# Shaping a nanobody against an Agromyces ester cyclase

The target is an ester cyclase from Agromyces: MQREDVVRSLFDDGWNRGDFGPTADWLGDYRVHVGGRTMELDVPRTDALLARWRIGFPDLRFDVHRIVDAGDEIAVHLTLTGTHLGEWNGHAATGNRVSVPHAMFFRFDGDRLTDIWEVVDTGAMDAQLGA

The starting binder is a nanobody (VHH): QVQLQESGGGVVGPGGSLRLACAFSGRTLEVKVFAWFRQTPGEERDFVAAIAVDNGRTSYGDFVEGRFTITRDNAKNTVNLQMNFLKPEDTADYYCAALLEDKKGLYELYWGQGTQVTVSS

Predicted complex (target, then binder):
């Protein structure tokens, strides 16, 4: 499996369908950097993160638009969509659709994903939820 | 195809109770969430309640204030909304909805025809 295929599967199989099995060998311990914070994740913690998101957005989906493969680093432009059908970040469910563009930068070392840097406007997402 | 059929609407006095029911037929194993919404003429639909199929987790709109309870009968693919302590502002058309995957793998809400609830003095 090439690194670009790993990134596509992480979204298509993992985040969109709840199956991180196809990419598990690449997801040992990795870090996600977003909004000046860092989360340390592995497969069980990634599953838990998805489960928490799906409380608020049971139909959560990432649509990958383009991938730029630079070898050890892969950049992805994608959109998070979902319907706000549960509590999320202190927001009672609204029934509103969200559509939030993301940029993510994946760093690989050998056959391992080590880091993801995520750029997302969480303020825009909060505004779509009526905050 | 999917079909959603609401029942149980009607007229009730303030402080009264009603129980709405929604029967879902068609692609029953594919539903992830059942939900209730309501709408008054000229306004957007308000979220009332939802129940997740996989774990039974429920959620409610803020205006519910503990007065309504969503439940599900797994064997019949039906979902119910028990509404207690009804207020005149609860007067609306109530819509059942089901969230399920379309042919392209995207999730969409499918809507029933609605049932009218009127709370009058």
């Amino acid at each position: 499996m090439q690194r670009e295929d790993v990134v596509r599967s992480l979204f298509d199989d993992g985040w969109n369908r709840g199956d991180f099995g196809p990419t598990a060998d690449w997801l040992g311990d990795y870090r996600v950097h977003v909004g000046g914070r860092t989360m340390e994740l592995d497969v069980p913690r990634t599953d838990a993160l998805l489960a928490r998101w799906r409380i608020g957005f049971p139909d959560l989906r990432f649509d990958v638009h383009r991938i730029v493969d630079a070898g050890d680093e892969i950049a992805v432009h994608l959109t998070l969509t979902g319907t706000h059908l549960g509590e999320w970040n202190g927001h009672a469910a609204t029934g509103n659709r969200v559509s939030v563009p993301h940029a993510m930068f994946f760093r690989f070392d050998g056959d391992r994903l080590t880091d993801i840097w995520e750029v997302v406007d969480t303020g825009a997402m909060d505004a779509q939820l009526g905050a | 195809q999917v079909q959603l059929q609401e029942s149980g609407g009607g007229v009730v006095g303030p402080g009264g109770s009603l129980r709405l029911a929604c029967a879902f037929s068609g692609r029953t194993l594919e539903v992830k969430v059942f939900a209730w919404f309501r709408q008054t003429p000229g306004e957007e639909r308000d979220f009332v309640a939802a129940i997740a199929v996989d774990n039974g987790r429920t959620s409610y709109g803020d205006f519910v204030e503990g007065r309504f309870t969503i439940t599900r009968d797994n064997a019949k693919n039906t979902v119910n909304l028990q509404m207690n302590f009804l207020k005149p502002e609860d007067t609306a058309d109530y819509y059942c909805a089901a969230l399920l995957e379309d042919k392209k793998g995207l999730y969409e809400l499918y809507w029933g025809q609605g049932t009218q609830v009127t709370v009058s003095s």

The site combines the target's helix residues N16, R17 and R54, strand residues R61, T83 and G95, and loop residues P58, D59, L85 to E87 and A92 to T94. Numbering runs sequentially along each chain, with no antibody scheme.

All structures and outcomes here are computed rather than measured, reflecting how a predictive model judges each variant's interface. Each round applies one or more swaps to the template, the best design so far. The first template is the starting nanobody, which has no reliable placement on the target.

## Round 1: L99V, Y107Q and L109G

What happens when three residues in the binder's CDR3 loop, none with an established contact, become smaller? Predicted affinity decreases. The variant also lacks a dependable pose, so contacts cannot explain the loss.

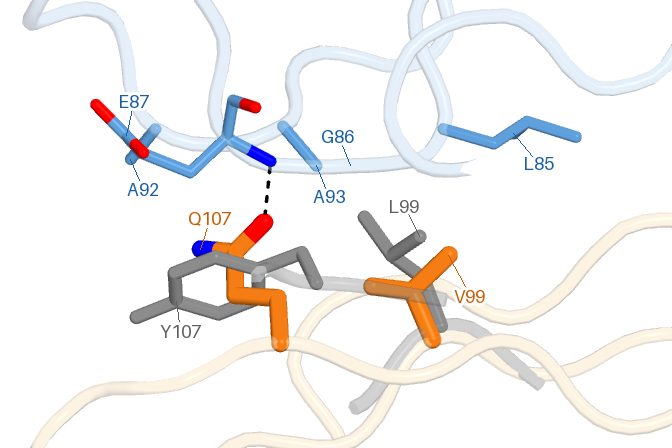
Binder swaps Y107Q and L99V are overlaid near target L85, E87 and A93, with old side chains gray, new ones orange and target residues blue. Dashes in these pictures mark polar contacts in a single prediction; the text follows the consensus of the predictions, so the two can differ.

## Round 2: R57V and Y107K

Does it help to remove a positive charge from CDR2 and add one to CDR3, at positions with no known partners? The predicted effect is negative. The binder's placement remains uncertain, and both swaps are dropped.

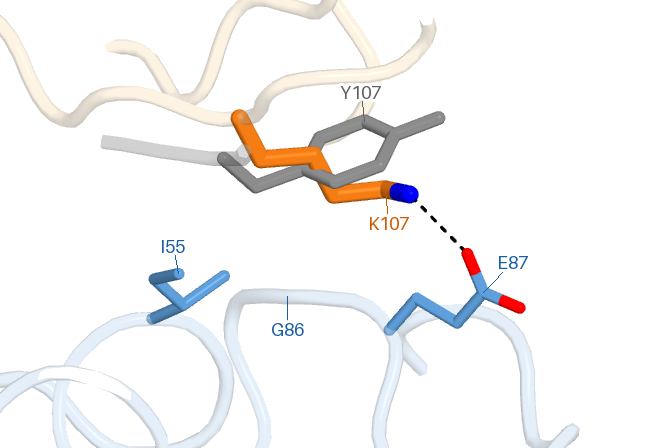
An overlay shows Y107K with target I55, G86 and E87.

## Round 3: R57A, K104V and Y107K

How does the same lysine fare when binder R57 and K104, also without defined contacts, become small and nonpolar? Again predicted affinity decreases, with no trustworthy pose to suggest why.

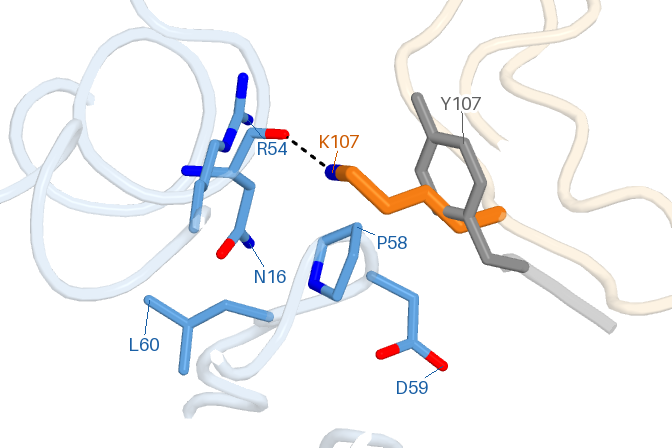
Y107K appears with target N16, R54, P58 and D59.

## Round 4: L29Y

What does an aromatic ring do in place of a CDR1 leucine with no assigned partner? This swap has a negative predicted effect. No clear interface emerges, and the starting nanobody remains the template.

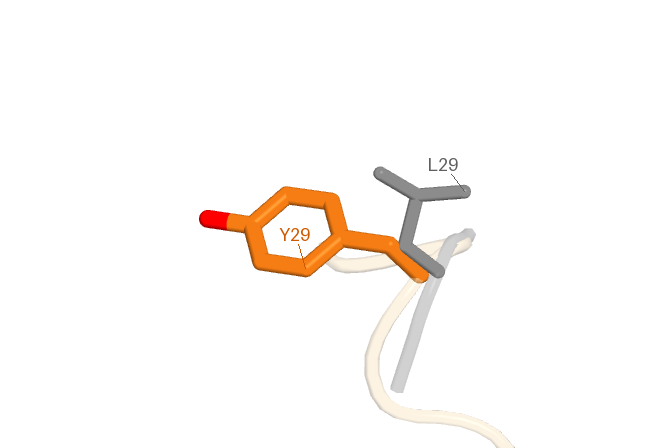
L29Y is shown with no target residue close enough to draw.

## Round 5: L99F and Y107F

What if binder L99 and Y107, whose contacts are undefined, both become phenylalanine? The pair decreases predicted affinity. The two hydrophobic rings leave the binder without a settled position.

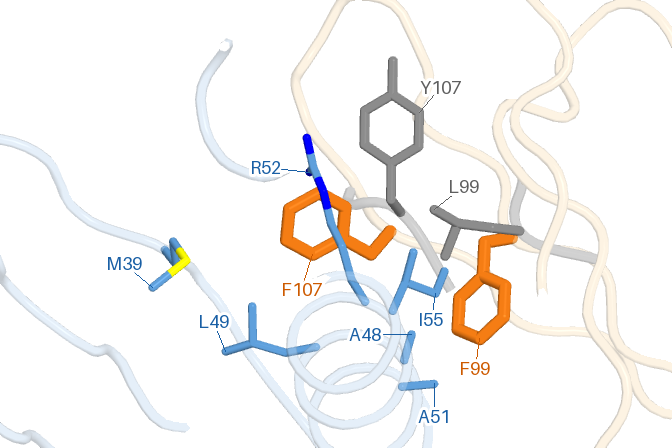
Y107F and L99F are overlaid near target M39, L49, R52 and I55.

## Round 6: Y107R

How does arginine do as the sole replacement for that same tyrosine? Predicted affinity increases greatly, and Y107R enters the template.

The binder now has a credible pose. Its R107 lies against target R54 and hydrogen-bonds to the backbone of target P58, while its own backbone bonds to target R61. Two neighboring positive charges may seem unfavorable, but arginine's flat guanidinium groups can stack while donating hydrogen bonds from their edges. That combination may be what glutamine, lysine and phenylalanine lack, although each has so far come with other swaps.

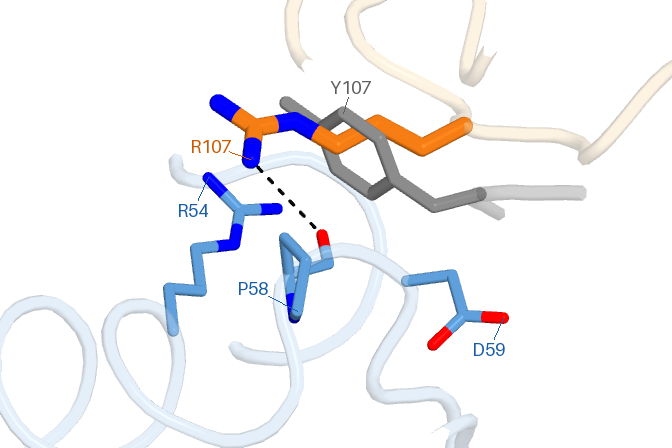
An overlay places Y107R beside target R54, P58 and D59.

## Round 7: K104R, G105D and L109Y

Binder K104 grazes target R17, binder G105 brushes target N16, R17 and R54, and binder L109 just reaches target T83. What do larger side chains make of these light contacts?

The predicted effect is strongly negative, and the pose becomes unreliable. Crowding or the loss of glycine's flexibility could disturb CDR3, but no single swap can be blamed.

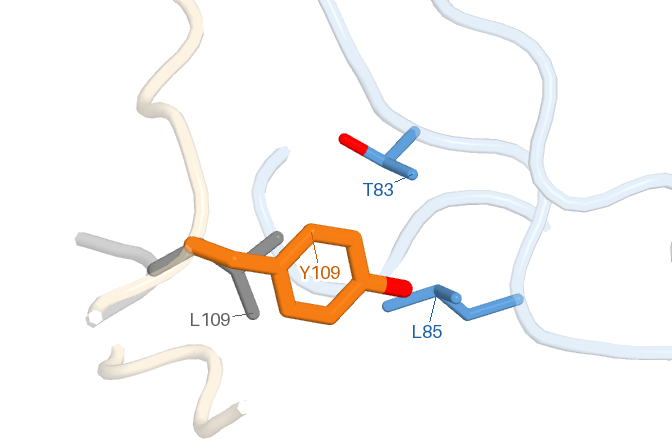
L109Y is overlaid beside target T83 and L85.

## Round 8: V33L, D102G and K104E

In CDR1, V33 rests on target P58, while D102 and K104 in CDR3 skim target R17. What follows from enlarging the valine and rearranging the loop's charges?

A large decrease in predicted affinity follows, leaving no dependable contacts. Leucine may be too bulky beside the proline, or the other swaps may reshape CDR3.

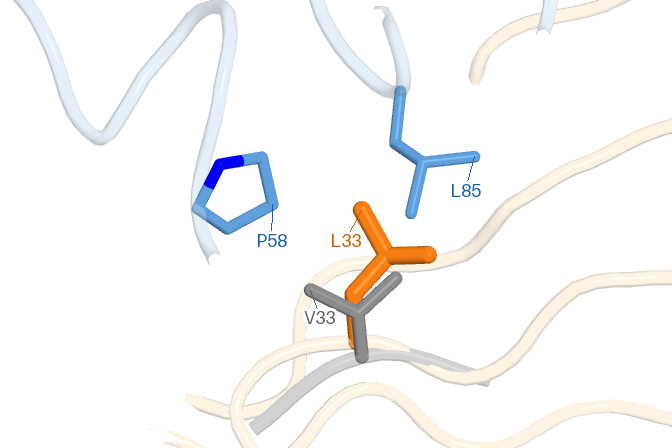
An overlay shows V33L with target P58 and L85.

## Round 9: L99N

Binder L99 sits against target P58 and D59. How does a polar side chain of similar size compare?

Predicted affinity decreases sharply, and the binder loses its defined placement. Proline's ring offers a nonpolar surface, so asparagine probably gives up water there without finding enough hydrogen bonds in return.

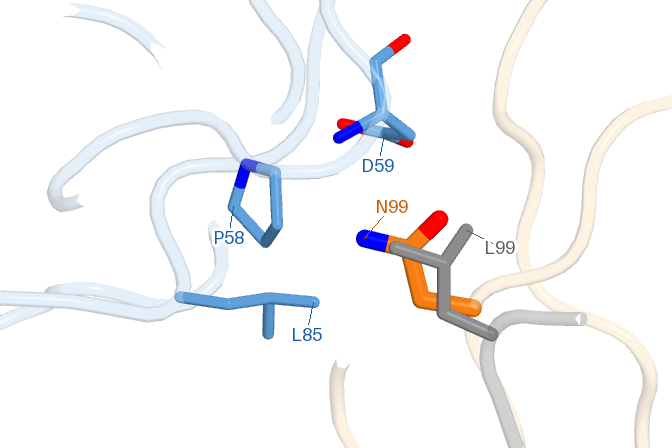
L99N is overlaid near target P58, D59 and L85.

## Round 10: S59D and L106D

In CDR2, S59 lightly touches target L85, G86, E87 and A93, while L106 in CDR3 leans on target R17 and R61. What do two aspartates do here?

They increase predicted affinity, and both join the template. Binder D106 stays against target R17 and forms salt bridges with both arginines. Binder D59 meets target G86 and hydrogen-bonds to the backbone of target E87. Matching an acid to two positive charges is a plausible source of the gain, though the swaps are not tested separately.

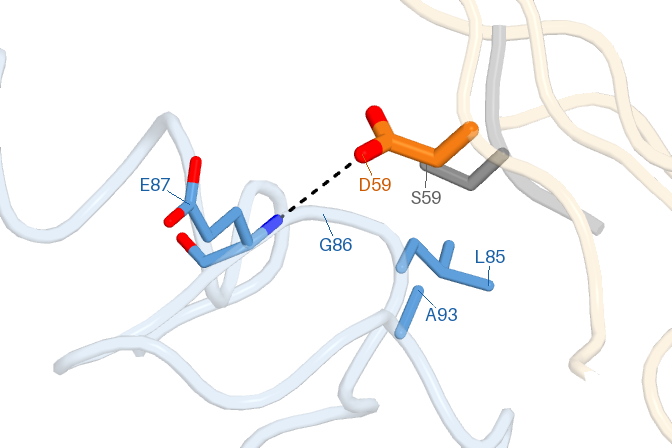
S59D appears with target L85, G86, E87 and A93.

## Round 11: L99F

What if binder L99, still against target P58 and D59, stays hydrophobic but grows into phenylalanine? The predicted effect is heavily negative, with no convincing pose. The rigid ring probably needs more room than is available, suggesting that size matters here alongside polarity.

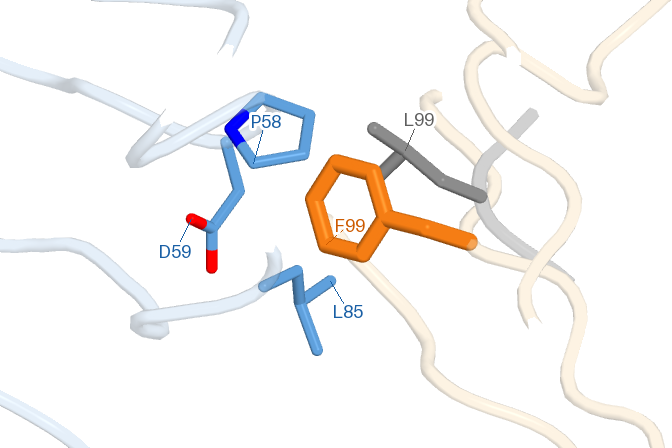
L99F is shown beside target P58, D59 and L85.

## Round 12: V33T, D59N and L99V

Binder V33 and L99 share target P58, with L99 also touching target D59, and the binder's own D59 engages target G86 and E87. How does the interface respond to three conservative swaps?

Predicted affinity decreases steeply, and the pose shifts. Binder V99 moves onto target L85 and A93, and binder T33 makes only faint contacts in that area. Binder N59 bonds to the backbone of target G95 and lies against target N96 and R97. The salt bridge from binder D106 to target R61 is lost, which may account for part of the cost.

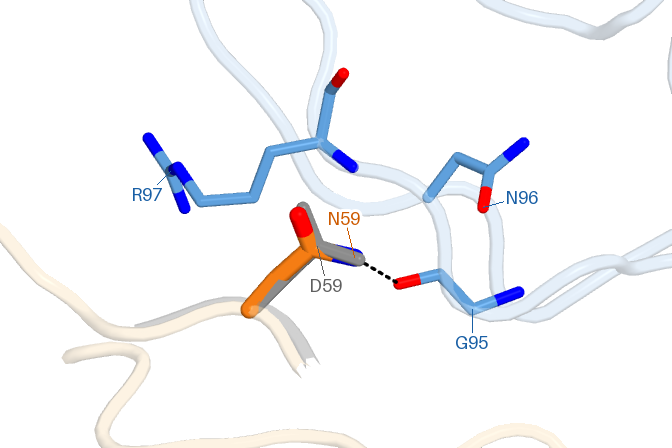
D59N is overlaid near target G95, N96 and R97.

## Round 13: L99R

Binder L99 contacts both the nonpolar P58 and the acidic D59 of the target. Does arginine suit that pair?

The swap has a large negative predicted effect, and the binder can no longer be placed with confidence. Any attraction to the aspartate is probably outweighed by fitting a long, charged side chain against the proline.

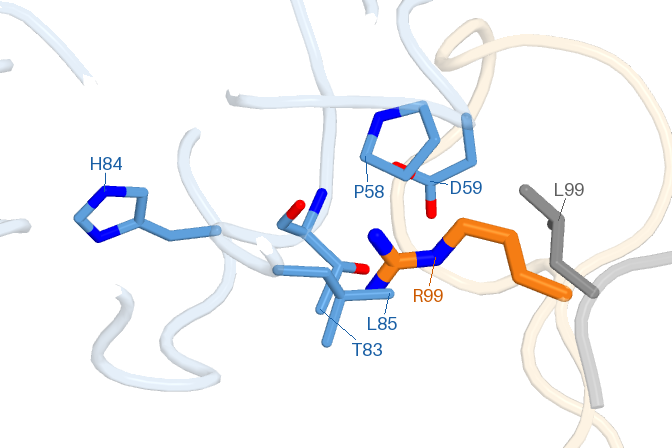
An overlay shows L99R among target P58, D59, T83 and L85.

## Round 14: L29F, D59N and L99V

Binder L29 has no consistent partner, binder D59 meets target G86 and E87, and binder L99 covers target P58 and D59. What happens when L29F accompanies D59N and L99V?

Predicted affinity decreases greatly, and the binder adopts another pose. Its F29 finds no lasting contact, its N59 bonds to the backbone of target G95 and touches target R97, and its V99 rests on target L85 and A93. The resemblance to round 12 points toward one or both shared swaps.

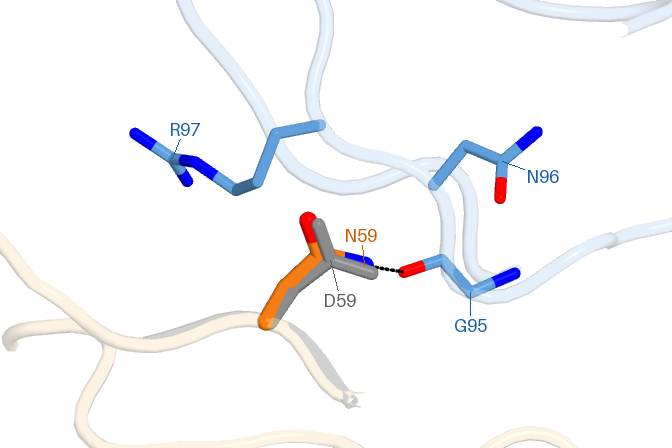
Target G95, N96 and R97 accompany an overlay of D59N.

## Round 15: L29F, V33T and L99V

Binder V33 and L99 both touch target P58, L99 also reaches target D59, and binder L29 has no steady partner. How do these swaps fare with the binder's D59 left in place?

The predicted effect is positive, and all three enter the template. Binder V99 keeps the leucine's partners, T33 spans target P58 and L85, and F29 still lacks a regular contact. Binder R57 now settles against target E87 and binder L109 against target T83, although binder D59 loses its backbone hydrogen bond with target E87.

Compact side chains around the proline may let neighboring residues sit closer. Since L99V is tolerated here, D59N becomes the likelier cause of the displaced poses in rounds 12 and 14, though it is not isolated.

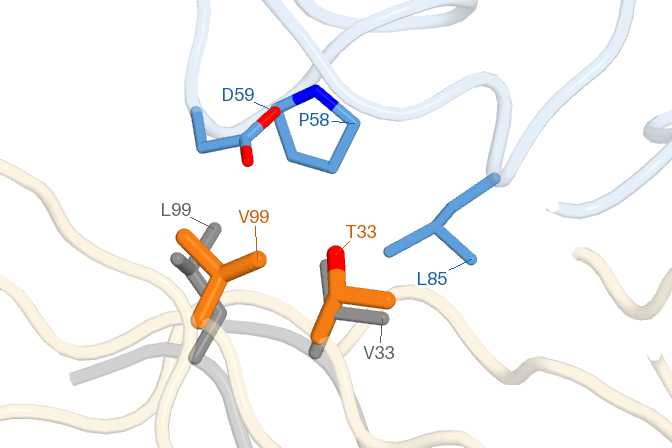
L99V and V33T appear with target P58, D59 and L85.

## Round 16: T33E, D59Q and L109N

Binder T33 touches target P58 and L85, binder D59 now rests on target A93, and binder L109 lies against target T83. What comes of lengthening the first two and making the third polar?

A large decrease in predicted affinity results. Binder E33 retains only target P58, Q59 and N109 make merely glancing contacts, and binder R57 comes away from target E87. The interface seems to loosen in several places, so the cost cannot be assigned to one swap.

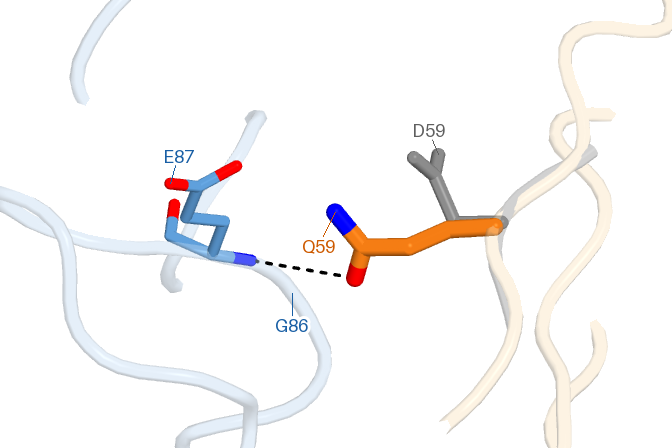
D59Q is overlaid beside target G86 and E87.

## Round 17: R57K, D106I and R107K

Binder R57 contacts target E87, binder D106 bridges target R17 and R61, and binder R107 engages target R54 and P58. Can two lysines and an isoleucine fill those roles?

The predicted effect is severely negative, and no reliable pose remains. Isoleucine cannot form salt bridges, and lysine keeps arginine's charge without its flat hydrogen-bonding group. Either loss could contribute.

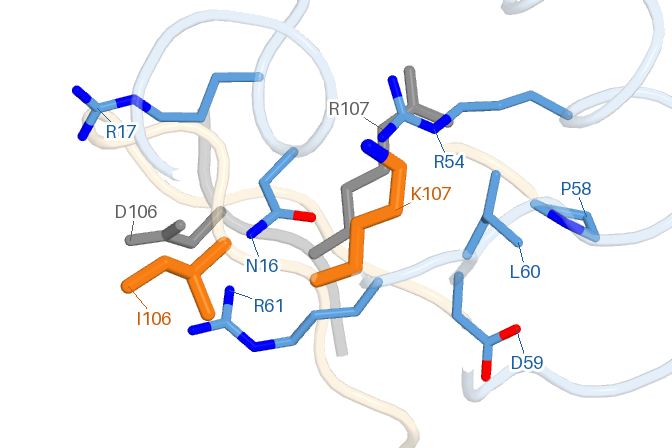
R107K and D106I are shown with target R17, R54, P58 and R61.

## Round 18: R107Q

Binder R107 bonds to the backbone of target P58 while lying beside the positive charge of target R54. What does a neutral hydrogen-bond donor do instead?

Predicted affinity decreases sharply. The binder takes a different pose, with Q107 touching target E87 and bonding to its backbone. Arginine's shape and bonding appear to be worth more than any relief from charge repulsion.

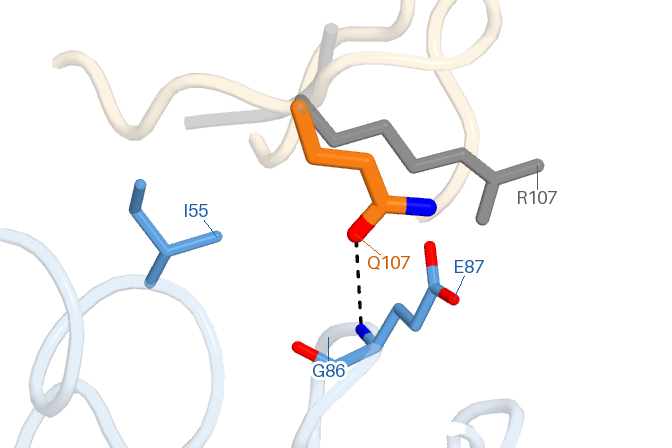
An overlay shows R107Q near target I55, G86 and E87.

## The resulting design and what the target favors

The best design is the template from round 15: QVQLQESGGGVVGPGGSLRLACAFSGRTFEVKTFAWFRQTPGEERDFVAAIAVDNGRTDYGDFVEGRFTITRDNAKNTVNLQMNFLKPEDTADYYCAAVLEDKKGDRELYWGQGTQVTVSS

It carries L29F, V33T, S59D, L99V, L106D and Y107R. Its predicted affinity is far above that of the starting nanobody, and its interface is modelled with confidence.

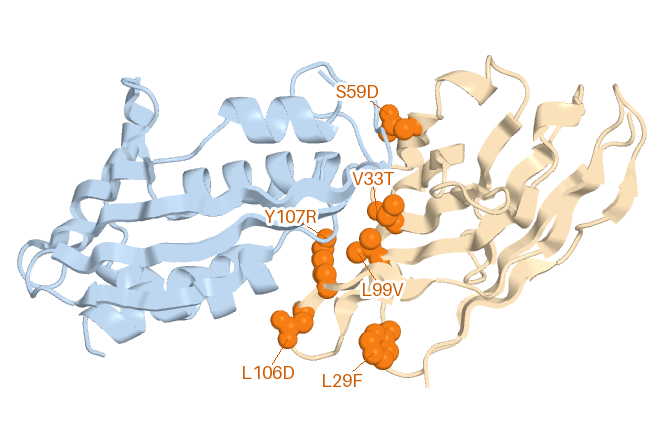
The whole final complex shows the target in pale blue and the binder in pale orange, with side chains that differ from the start as orange spheres.

The predictions most clearly favor arginine at binder position 107, lying against target R54 and bonding to the backbone of target P58. Beside it, they favor aspartate at 106, paired with target R17 and R61, although that swap arrives together with S59D.

Around target P58, the preference is for modest size: valine or leucine at binder position 99, and threonine or valine at 33. The binder's framework F37 and F47, with A50 in CDR2, supply a nonpolar surface for target L85, though no round varies them. The favored design also keeps binder R57 against target E87, binder D59 against target A93 and binder L109 against target T83. Binder F29 has no evident interface role.

Single swaps argue against asparagine, phenylalanine or arginine at binder position 99 and glutamine at 107. Combined swaps argue, less directly, against amides at 59, longer side chains at 33, and replacing D106 or L109. Overall, the predictions favor a binder that fits compact side chains around the target's proline, covers its L85, offers an acid to its arginine pair and anchors CDR3 with an arginine of its own.